# Design review of a minibinder against an AbiEi family antitoxin domain protein

A loop proline marks one end of this site, beside a valine-rich pair of strands joined by an aspartate-glycine turn. The target is a type IV toxin-antitoxin system AbiEi family antitoxin domain-containing protein from Nocardiaceae, possibly just one domain of it.

Target sequence: MGLPAAMVTRHAERCDRFGRVFTRRQALDRGLSDAQIHRGVRSGDLTRVSRGALAQSERWAELAAVERYRATVLAAVGRCTTGAVVSHVSAAVLHSLPLLRPDFDAVHFSEDGRGGGHRAHRILHRVSLAPADVSVLDGVAVTTPARTAVDVACLGSFEQAVCVLESALRSGVSAEDIDDVLARLGKRRGIGVARRGAAFADDRTESIGESWSRAQMASWPDIPLPRLQHEFRTPEGLFVARTDFDRDGVLVGEFDGMVKYAKDASDAVLAERRRETNLHALGVHVVRWTWSDSRRPGALHRLLRQGLERVGR

Starting binder, 65 residues: DEDEAEDFITRLKNFAKVFAYLIKFAEKKKKSGNPPDKEALKKLIEKTIKQFEKFLKEFIEYLKQ

Predicted complex (target, then binder):
């Protein structure tokens, strides 16, 4: 199993990749005949994703963009020249590192030497690669998670850098490993953003939404950076909640990923109401926001200002 | 069968690229000589060996069909 160790469940849920993308042999094993496979491809019911790889067209259309990009990266590996290492956003996807608004327009490779280039949908970065920067994932040469996070951070905004660096920390990359990569890279385009992101990164955020929200807060002078993952308890010591963000124990901020509620909406809604009621009983005000609030200009800022004003901050 | 055999061939070619990388790093270590570079190369080799062994076992099972 070539995905990062943090993705140990790749066989069960996330990595039933052979159910989403499959070989002809796997289709035959599932009871399709050769004739059905040929008809499926001709009719458009099956999509040829790459050489030797098929998908049901409806399921392919329903895949998240990241899953389609992963398949595109793997197909491109078979066609790359000897010595090229999968890198940047392509490596991040192979490592299952969550990203903020990744650019999937091209597949990225890196190679020690001179003369990089663009081709349609493929970028070759000519960069120095130390042995510590290279790993292997299911027989694919790929930059390590630490080098990958730094490479992506160098090409991104501060917010994107924080998100990928925190994703790497949550996956088990140490801050020391990130610092070692930064030291080996020295000067290069975007290194300042990557260094700022690394200095700001905190391994206690638990999702891209939290990472993004926290990075947004850094841009607003009137919004103090929050404490992370504080455990609220009754005066008697009974556990009440562990919260994404808080200010002085009087204002709690929580990123609410709409997608996770869609599957168990009634139970999740009830549990969340009880949790909020318990926090209110402690005198704590709760502010919640979603992807939409982080995306809309000024929306998250206004929500946080309103919450702070309500609690006298 | 044809797609499965092509998959194994592709994966074998991918490992060949990894071995080519190992050779390149070994040839370029002169500027380093640094123990961290040697240790990192050793770890990359060890990881490659483990994954190649797993691949070879899978390939052998395919060939028994």
């Amino acid at each position: 199993m070539g995905l990062p160790a943090a993705m140990v469940t790749r066989h069960a849920e996330r990595c039933d990749r052979f159910g989403r993308v499959f070989t002809r042999r796997q289709a035959l094993d599932r009871g399709l005949s050769d004739a059905q496979i040929h008809r499926g491809v001709r009719s458009g019911d099956l999509t040829r994703v790459s050489r030797g790889a098929l998908a049901q067209s409806e399921r392919w259309a329903e895949l998240a963009a990241v899953e389609r990009y992963r398949a595109t990266v793997l197909a491109a590996v078979g066609r790359c020249t000897t010595g090229a290492v999968v890198s940047h956003v392509s490596a991040a996807v192979l490592h299952s590192l969550p990203l903020l608004r990744p650019d999937f327009d091209a597949v990225h490779f890196s190679e020690d030497g001179r003369g990089g280039g663009h081709r349609a949908h493929r970028i070759l970065h000519r960069v120095s690669l130390a042995p510590a920067d290279v790993s292997v994932l299911d027989g694919v040469a790929v930059t390590t998670p630490a080098r990958t996070a730094v490479d992506v951070a160098c090409l991104g905004s501060f917010e994107q850098a924080v998100c990928v660096l925190e994703s790497a920390l949550r996956s088990g990359v140490s801050a020391e490993d990130i610092d070692d990569v930064l030291a080996r890279l020295g000067k290069r385009r975007g290194i300042g953003v990557a260094r700022r992101g690394a200095a700001f990164a905190d391994d206690r955020t638990e999702s891209i939404g939290e990472s993004w929200s926290r990075a947004q807060m850094a841009s607003w002078p009137d919004i103090p950076l929050p404490r992370l993952q504080h455990e609220f308890r009754t005066p008697e010591g009974l556990f009440v909640a562990r919260t994404d963000f808080d200010r002085d124990g009087v204002l709690v901020g929580e990123f609410d990923g709409m997608v996770k509620y869609a599957k168990d909406a009634s139970d999740a809604v009830l549990a969340e109401r009880r949790r909020e009621t318990n926090l209110h009983a402690l005198g704590v005000h709760v502010v919640r926001w979603t992807w939409s609030d982080s995306r809309r200009p000024g929306a998250l800022h206004r929500l946080l200002r309103q919450g702070l004003e309500r609690v006298g901050r | 069968d044809e797609d499965e055999a092509e998959d194994f061939i592709t994966r074998l070619k991918n490992f060949a690229k990894v071995f080519a990388y190992l050779i390149k790093f070994a040839e370029k270590k002169k500027k380093s000589g640094n123990p961290p570079d040697k240790e990192a190369l050793k770890k990359l080799i060890e990881k490659t060996i483990k994954q190649f062994e797993k691949f070879l076992k899978e390939f052998i099972e395919y060939l028994k069909q």

All structures and changes in binding described here are predictions, not measurements.

The binder's first helix lays Phe15, Val18, Tyr21 and Phe25 along the site. Its second helix brings Ala40 and Leu41 to the target's Pro131, and Gln51 to the turn at Asp138 and Gly139. Every edit is to the binder, and each mutant is built on and compared with the current lead, initially the starting design.

Mutant 1. The edits are Asp37 to Leu, Thr48 to Val and Gln51 to Met, all in helix 2. Asp37 and Thr48 graze the target, while Gln51 hydrogen-bonds to its backbone at Val136, Asp138 and Gly139. Predicted affinity decreases sharply, and no reliable binding pose emerges. Methionine cannot replace the amide's hydrogen bonds, a plausible cause, though no edit is isolated.

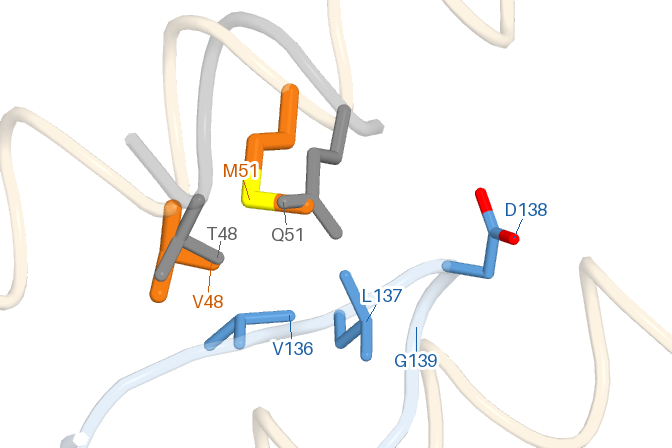
Gln51 to Met and Thr48 to Val near target Val136 through Gly139, with old side chains gray, new ones orange and target residues blue. Dashes in these pictures mark polar contacts in a single prediction; a bond that most other predictions lack is treated as absent in the text.

Mutant 2. In helix 1, Glu2 goes to Leu and Glu27 to Lys. Glu2 brushes target Arg24, and Glu27 has no lasting contact. The mutant comes out far ahead in the prediction and becomes the current lead. Neither new residue holds the target, but the pose shifts, and binder Arg11 and Phe15 gain a salt bridge and packing, respectively, with target Asp138. Reduced negative charge may help near this acidic turn; direct contacts of the edited residues offer no explanation.

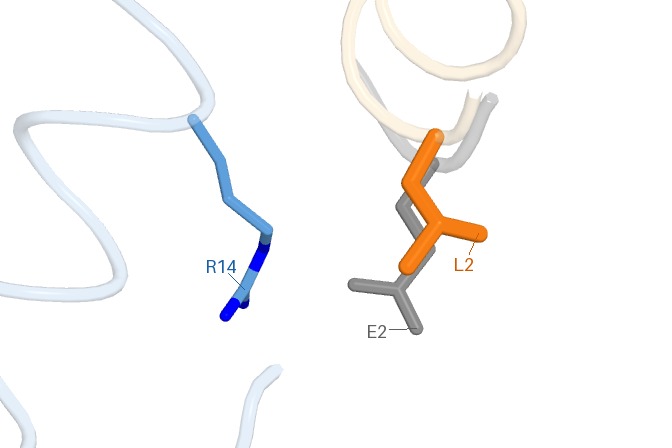
Glu2 to Leu with target Arg14, the old binder overlaid on the new pose.

Mutant 3. Lys17 to Arg replaces a helix 1 residue that hydrogen-bonds to the target backbone at Val77, Gly78 and Cys80. Predicted affinity increases, and the edit is kept. Arginine rests against Gly78, while binder Lys28 gains a salt bridge to target Asp112. The broad guanidinium group may suit the end of this target helix, although this pose lacks the old hydrogen bonds.

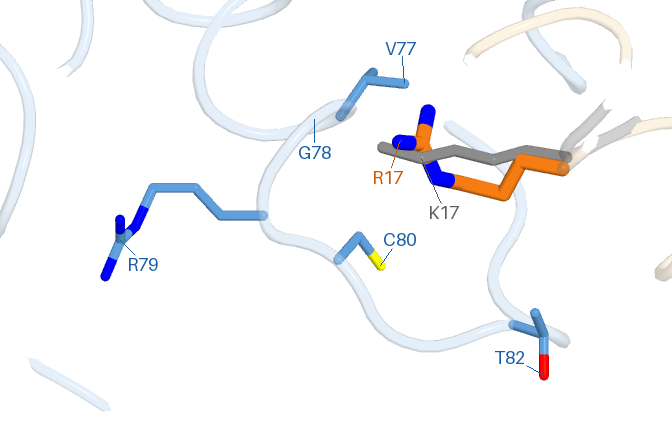
Lys17 to Arg beside target Val77, Gly78 and Cys80.

Mutant 4. Helix 1 takes Ile9 to Glu, Val18 to Thr and Lys30 to Ile. Only Val18 is in steady contact, lying against target Val136, Gly139 and Ala141. The combination is computed to be favorable, and all three edits carry forward. Thr18 hydrogen-bonds to the backbone of Gly139 and Ala141. Threonine keeps valine's shape while adding a hydroxyl for exposed backbone, a likely source of the gain, though the other edits may contribute.

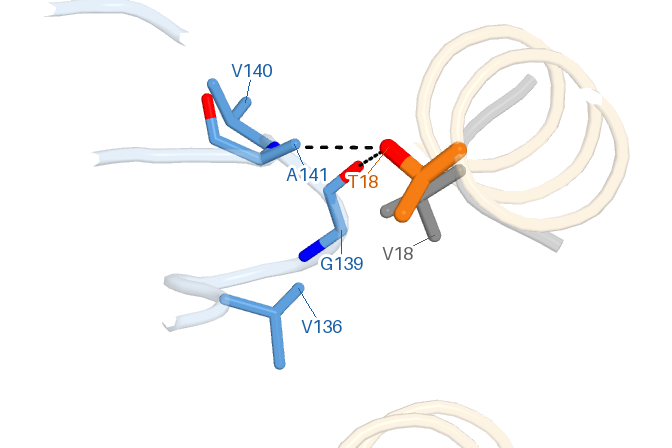
Val18 to Thr among target Val136, Gly139, Val140 and Ala141.

Mutant 5. Glu39 to Lys reverses a helix 2 charge that has no stable target partner. Predicted affinity is essentially unchanged, and the current lead stands. Lysine finds no partner either, which probably explains the indifference.

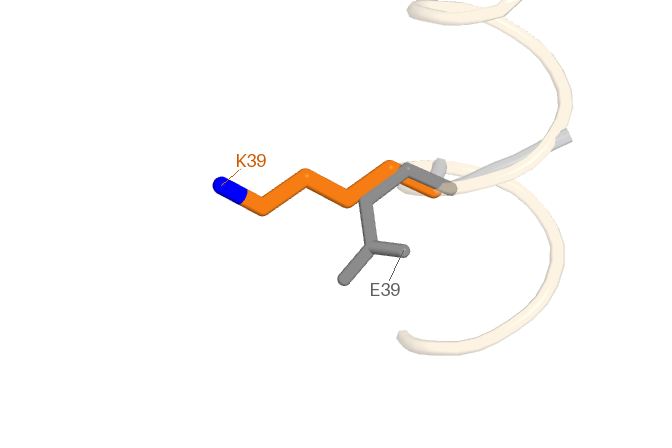
Glu39 to Lys, with no target residue near enough to draw.

Mutant 6. This mutant combines Phe15 to Ile, Ala40 to Glu and Leu41 to Met. Phe15 covers target Asp138 and Gly139, Ala40 meets Pro131 and Ala132, and Leu41 meets Pro131. It comes out far behind in the prediction. Ile15 only skims Gly139, while Glu40 and Met41 keep their predecessors' neighbors. Losing the flat ring over the turn, or pressing a carboxylate against a nonpolar loop, could each be responsible.

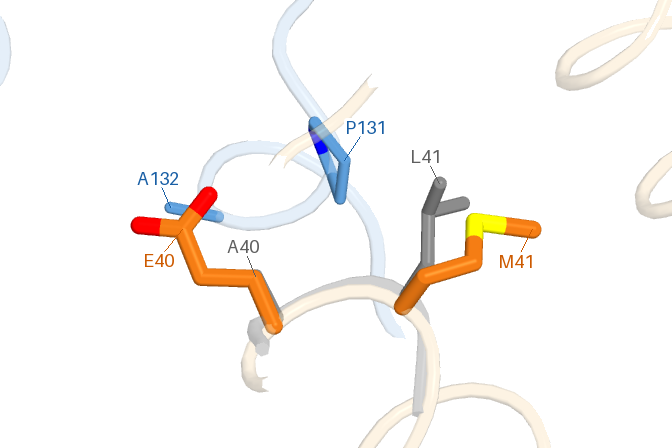
Ala40 to Glu and Leu41 to Met at target Pro131 and Ala132, with the binders overlaid.

Mutant 7. The edits are Phe25 to Met, Lys29 to Val and Pro35 to Lys. Phe25 touches target Pro131 and Val134; Lys29 pairs with Asp112, bonds to the Leu129 backbone and touches Pro131; Pro35 has no steady contact. Predicted affinity holds about level, and nothing is adopted. Met25 retains Pro131, which Val29 scarcely reaches. New packing of binder Tyr21 on target Val134 may compensate, but Lys29's polar contacts appear dispensable.

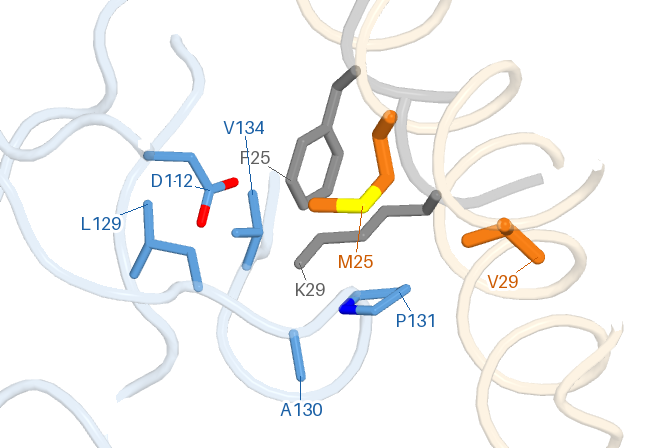
Phe25 to Met and Lys29 to Val near target Asp112, Leu129, Pro131 and Val134.

Mutant 8. Leu41 to Met now appears alone, at a position resting on target Pro131. It is computed to be neutral, so leucine stays. Methionine covers the same proline, suggesting that mutant 6 suffers from its edits at position 15, position 40 or both.

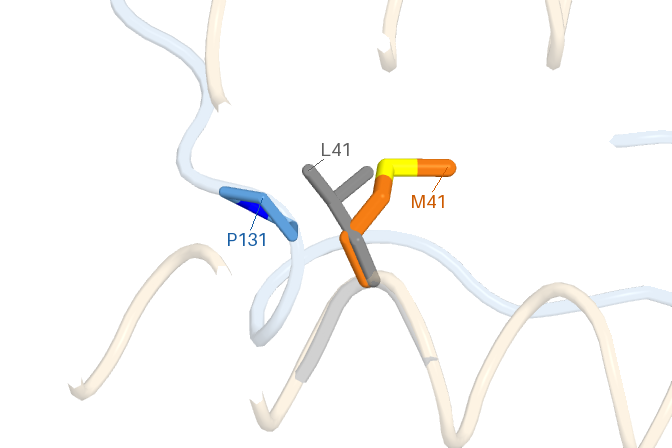
Leu41 to Met against target Pro131, with the binders overlaid.

Mutant 9. Helix 2 takes Asp37 to Asn, Leu41 to Ala and Leu44 to Phe. The first two touch target Pro131, and Leu44 lies on Val134 and Ser135. The set is computed to be strongly unfavorable. Phe44 additionally reaches Val136 and Ala41 still meets Pro131, but Asn37 hardly does, and binder Lys29 loses its hold on that loop. Thinner packing around the proline or excess bulk on the strand may be the cost.

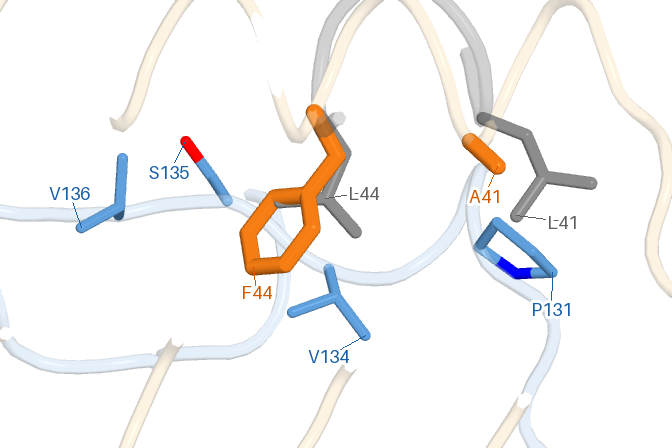
Leu44 to Phe and Leu41 to Ala near target Pro131 and Val134 through Val136.

Mutant 10. Asp3 to Glu lengthens an N-terminal side chain with no persistent contact in the current lead. The prediction is about even, and the edit is dropped. Glu3 forms a salt bridge with target Arg59, but an exposed pair at a helix end probably adds little.

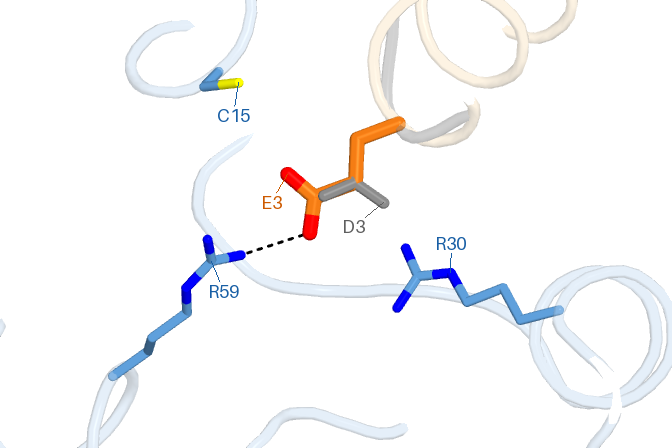
Asp3 to Glu with target Cys15, Arg30 and Arg59, with the binders overlaid.

Mutant 11. Lys29 goes to Arg and Asp37 to Ser. Both touch target Pro131, and Lys29 also engages Asp112 and Leu129. Predicted affinity decreases greatly. Arg29 makes only glancing contacts, Ser37 has no steady ones, and binder Lys28 loses its salt bridge to Asp112. Since mutant 7 tolerates valine at 29, losing lysine is an insufficient explanation; arginine's bulk or serine's short reach may disturb the fit.

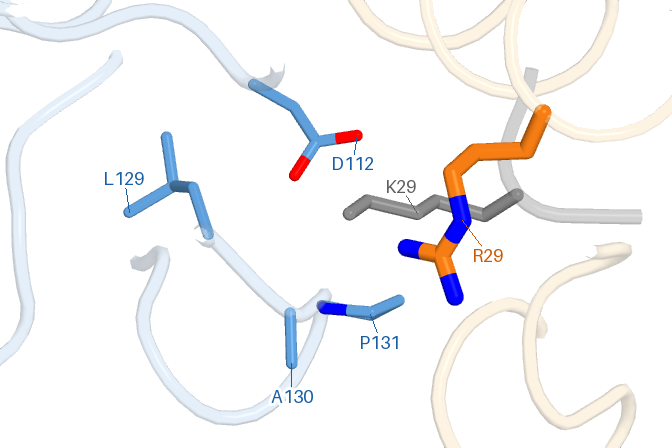
Lys29 to Arg near target Asp112 and Leu129 through Pro131, with the binders overlaid.

Mutant 12. Tyr21 to Leu accompanies Asp37 to Tyr. Tyr21 sits on target Gly83 and Val85, and Asp37 on Pro131. Predicted affinity barely moves, leaving the current lead in place. Leu21 keeps Gly83 and Tyr37 keeps Pro131, which may be enough packing at both positions.

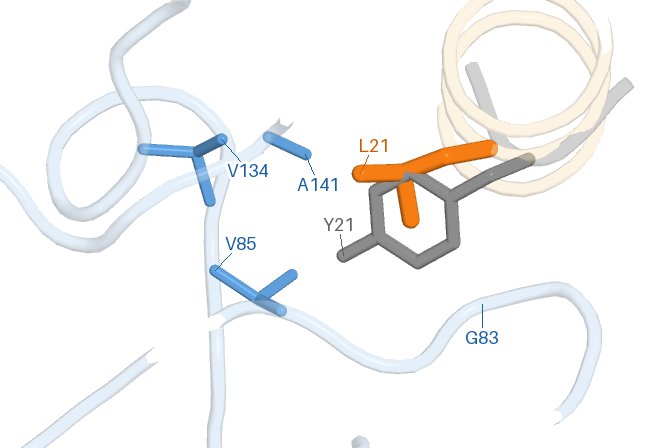
Tyr21 to Leu near target Gly83, Val85, Val134 and Ala141, with the binders overlaid.

Mutant 13. Lys43 to Ala trims a helix 2 residue without a lasting target contact. The mutant roughly ties in the prediction and is not kept. Alanine also stays clear of the target and presumably preserves the helix.

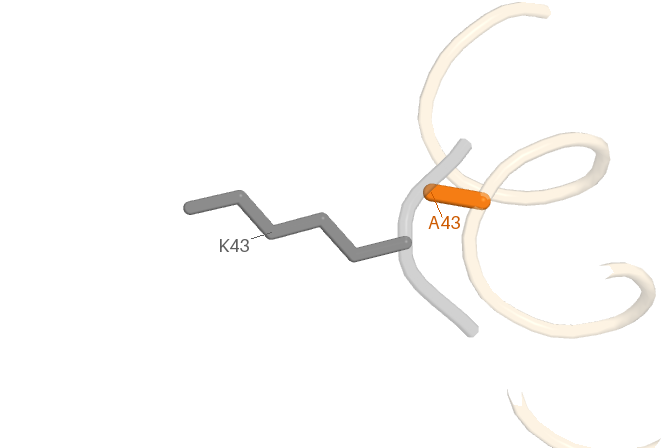
Lys43 to Ala, with no target residue within drawing range.

Mutant 14. Helix 1 takes Asn14 to Val, Thr18 to Ile and Phe25 to Tyr. Asn14 touches target Val140, Thr18 bonds to Gly139 and Ala141, and Phe25 spans Pro131 and Val134. The mutant falls far behind in the prediction. In a shifted pose, Val14 adds target Val77, Ile18 trades hydrogen bonds for packing, and Tyr25 loses Val134. A need for the Thr18 hydroxyl would fit mutant 4, but any of these edits could contribute.

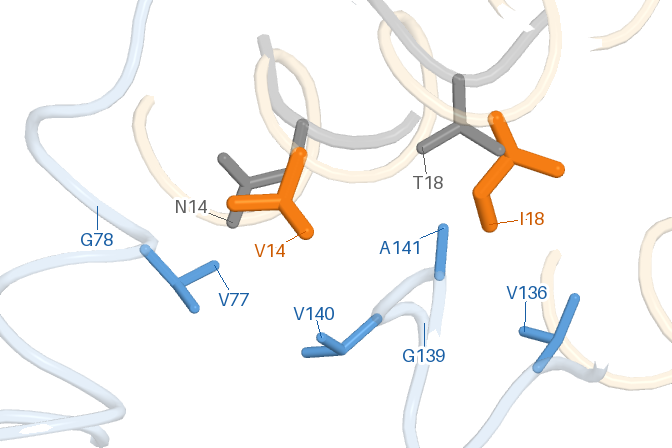
Thr18 to Ile and Asn14 to Val near target Val77, Val136 and Gly139 through Ala141, with the binders overlaid.

Mutant 15. The edits are Lys28 to Glu and Lys47 to Leu. Lys28 forms a salt bridge and backbone hydrogen bond with target Asp112, while Lys47 bonds to Ser135 and touches Val136. The pair is computed to be about neutral, and both lysines stay. Glu28 puts like charge near Asp112, and Leu47 just brushes the strand. The lost interactions may be too exposed to water to matter much.

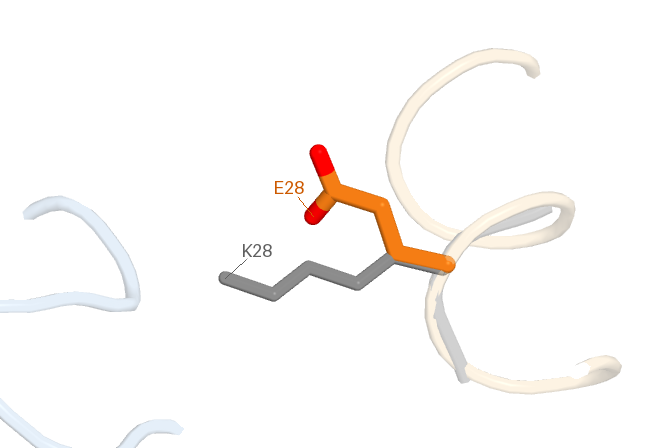
Lys28 to Glu in overlaid binders, with no target residue close enough to show.

Mutant 16. Phe15 goes to His, Thr18 to Ile and Gln51 to Ile. Phe15 covers the target's turn, and the other two hydrogen-bond to backbone in and around it. Predicted affinity decreases steeply. His15 gains a hydrogen bond to target Asp138, but both isoleucines offer only packing. Covering backbone without satisfying it is a likely penalty, consistent with mutants 1 and 14, though histidine may share the blame.

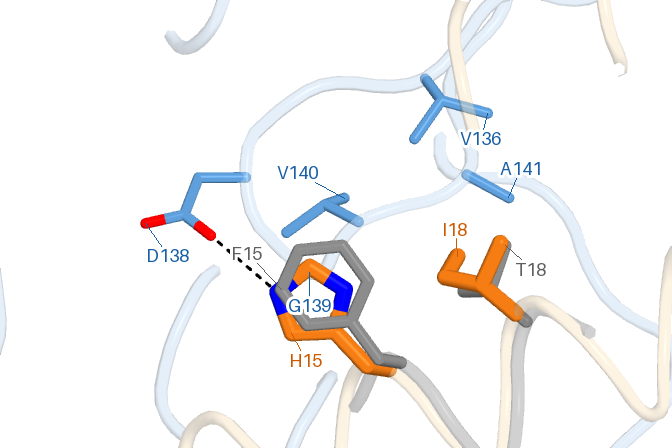
Thr18 to Ile and Phe15 to His near target Val136 and Asp138 through Ala141, with the binders overlaid.

The best design is mutant 4, carrying Glu2 to Leu, Ile9 to Glu, Lys17 to Arg, Val18 to Thr, Glu27 to Lys and Lys30 to Ile. It comes out far ahead of the start in the prediction, with a confidently modelled interface.

Final binder: DLDEAEDFETRLKNFARTFAYLIKFAKKKIKSGNPPDKEALKKLIEKTIKQFEKFLKEFIEYLKQ

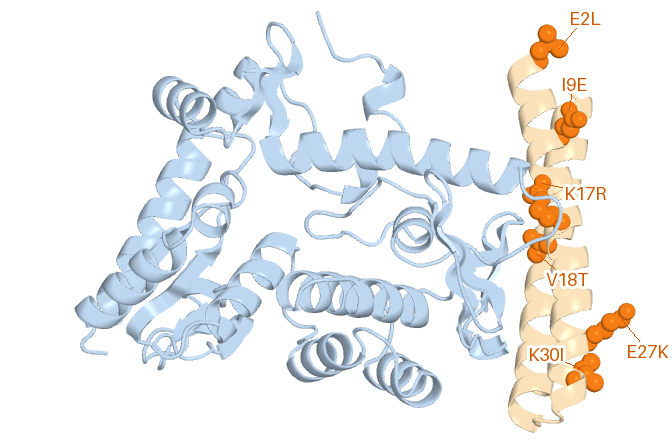
The final complex, with the target pale blue, the binder pale orange and side chains that differ from the start as orange spheres.

The predictions favor a binder that satisfies the target's exposed backbone: threonine at 18 and glutamine at 51 around the Asp138 turn, and arginine at 17, which in the final complex bonds to target Val77 and Cys80. Only the arginine's benefit is isolated by a single edit. They also favor Leu2 and Lys27 together over the original glutamates, and appear to prefer nonpolar cover from Phe15 over the turn, a small Ala40 and leucine or methionine at 41 against target Pro131, and Leu44 on the strand.

Binder positions 3, 39 and 43 tolerate the edits tried, and peripheral salt bridges seem to add little predicted affinity. The edits to avoid, all judged from combinations, are nonpolar replacements at 18 or 51, Ile15 with Glu40, Ala41 with Phe44 and Asn37, and Arg29 with Ser37.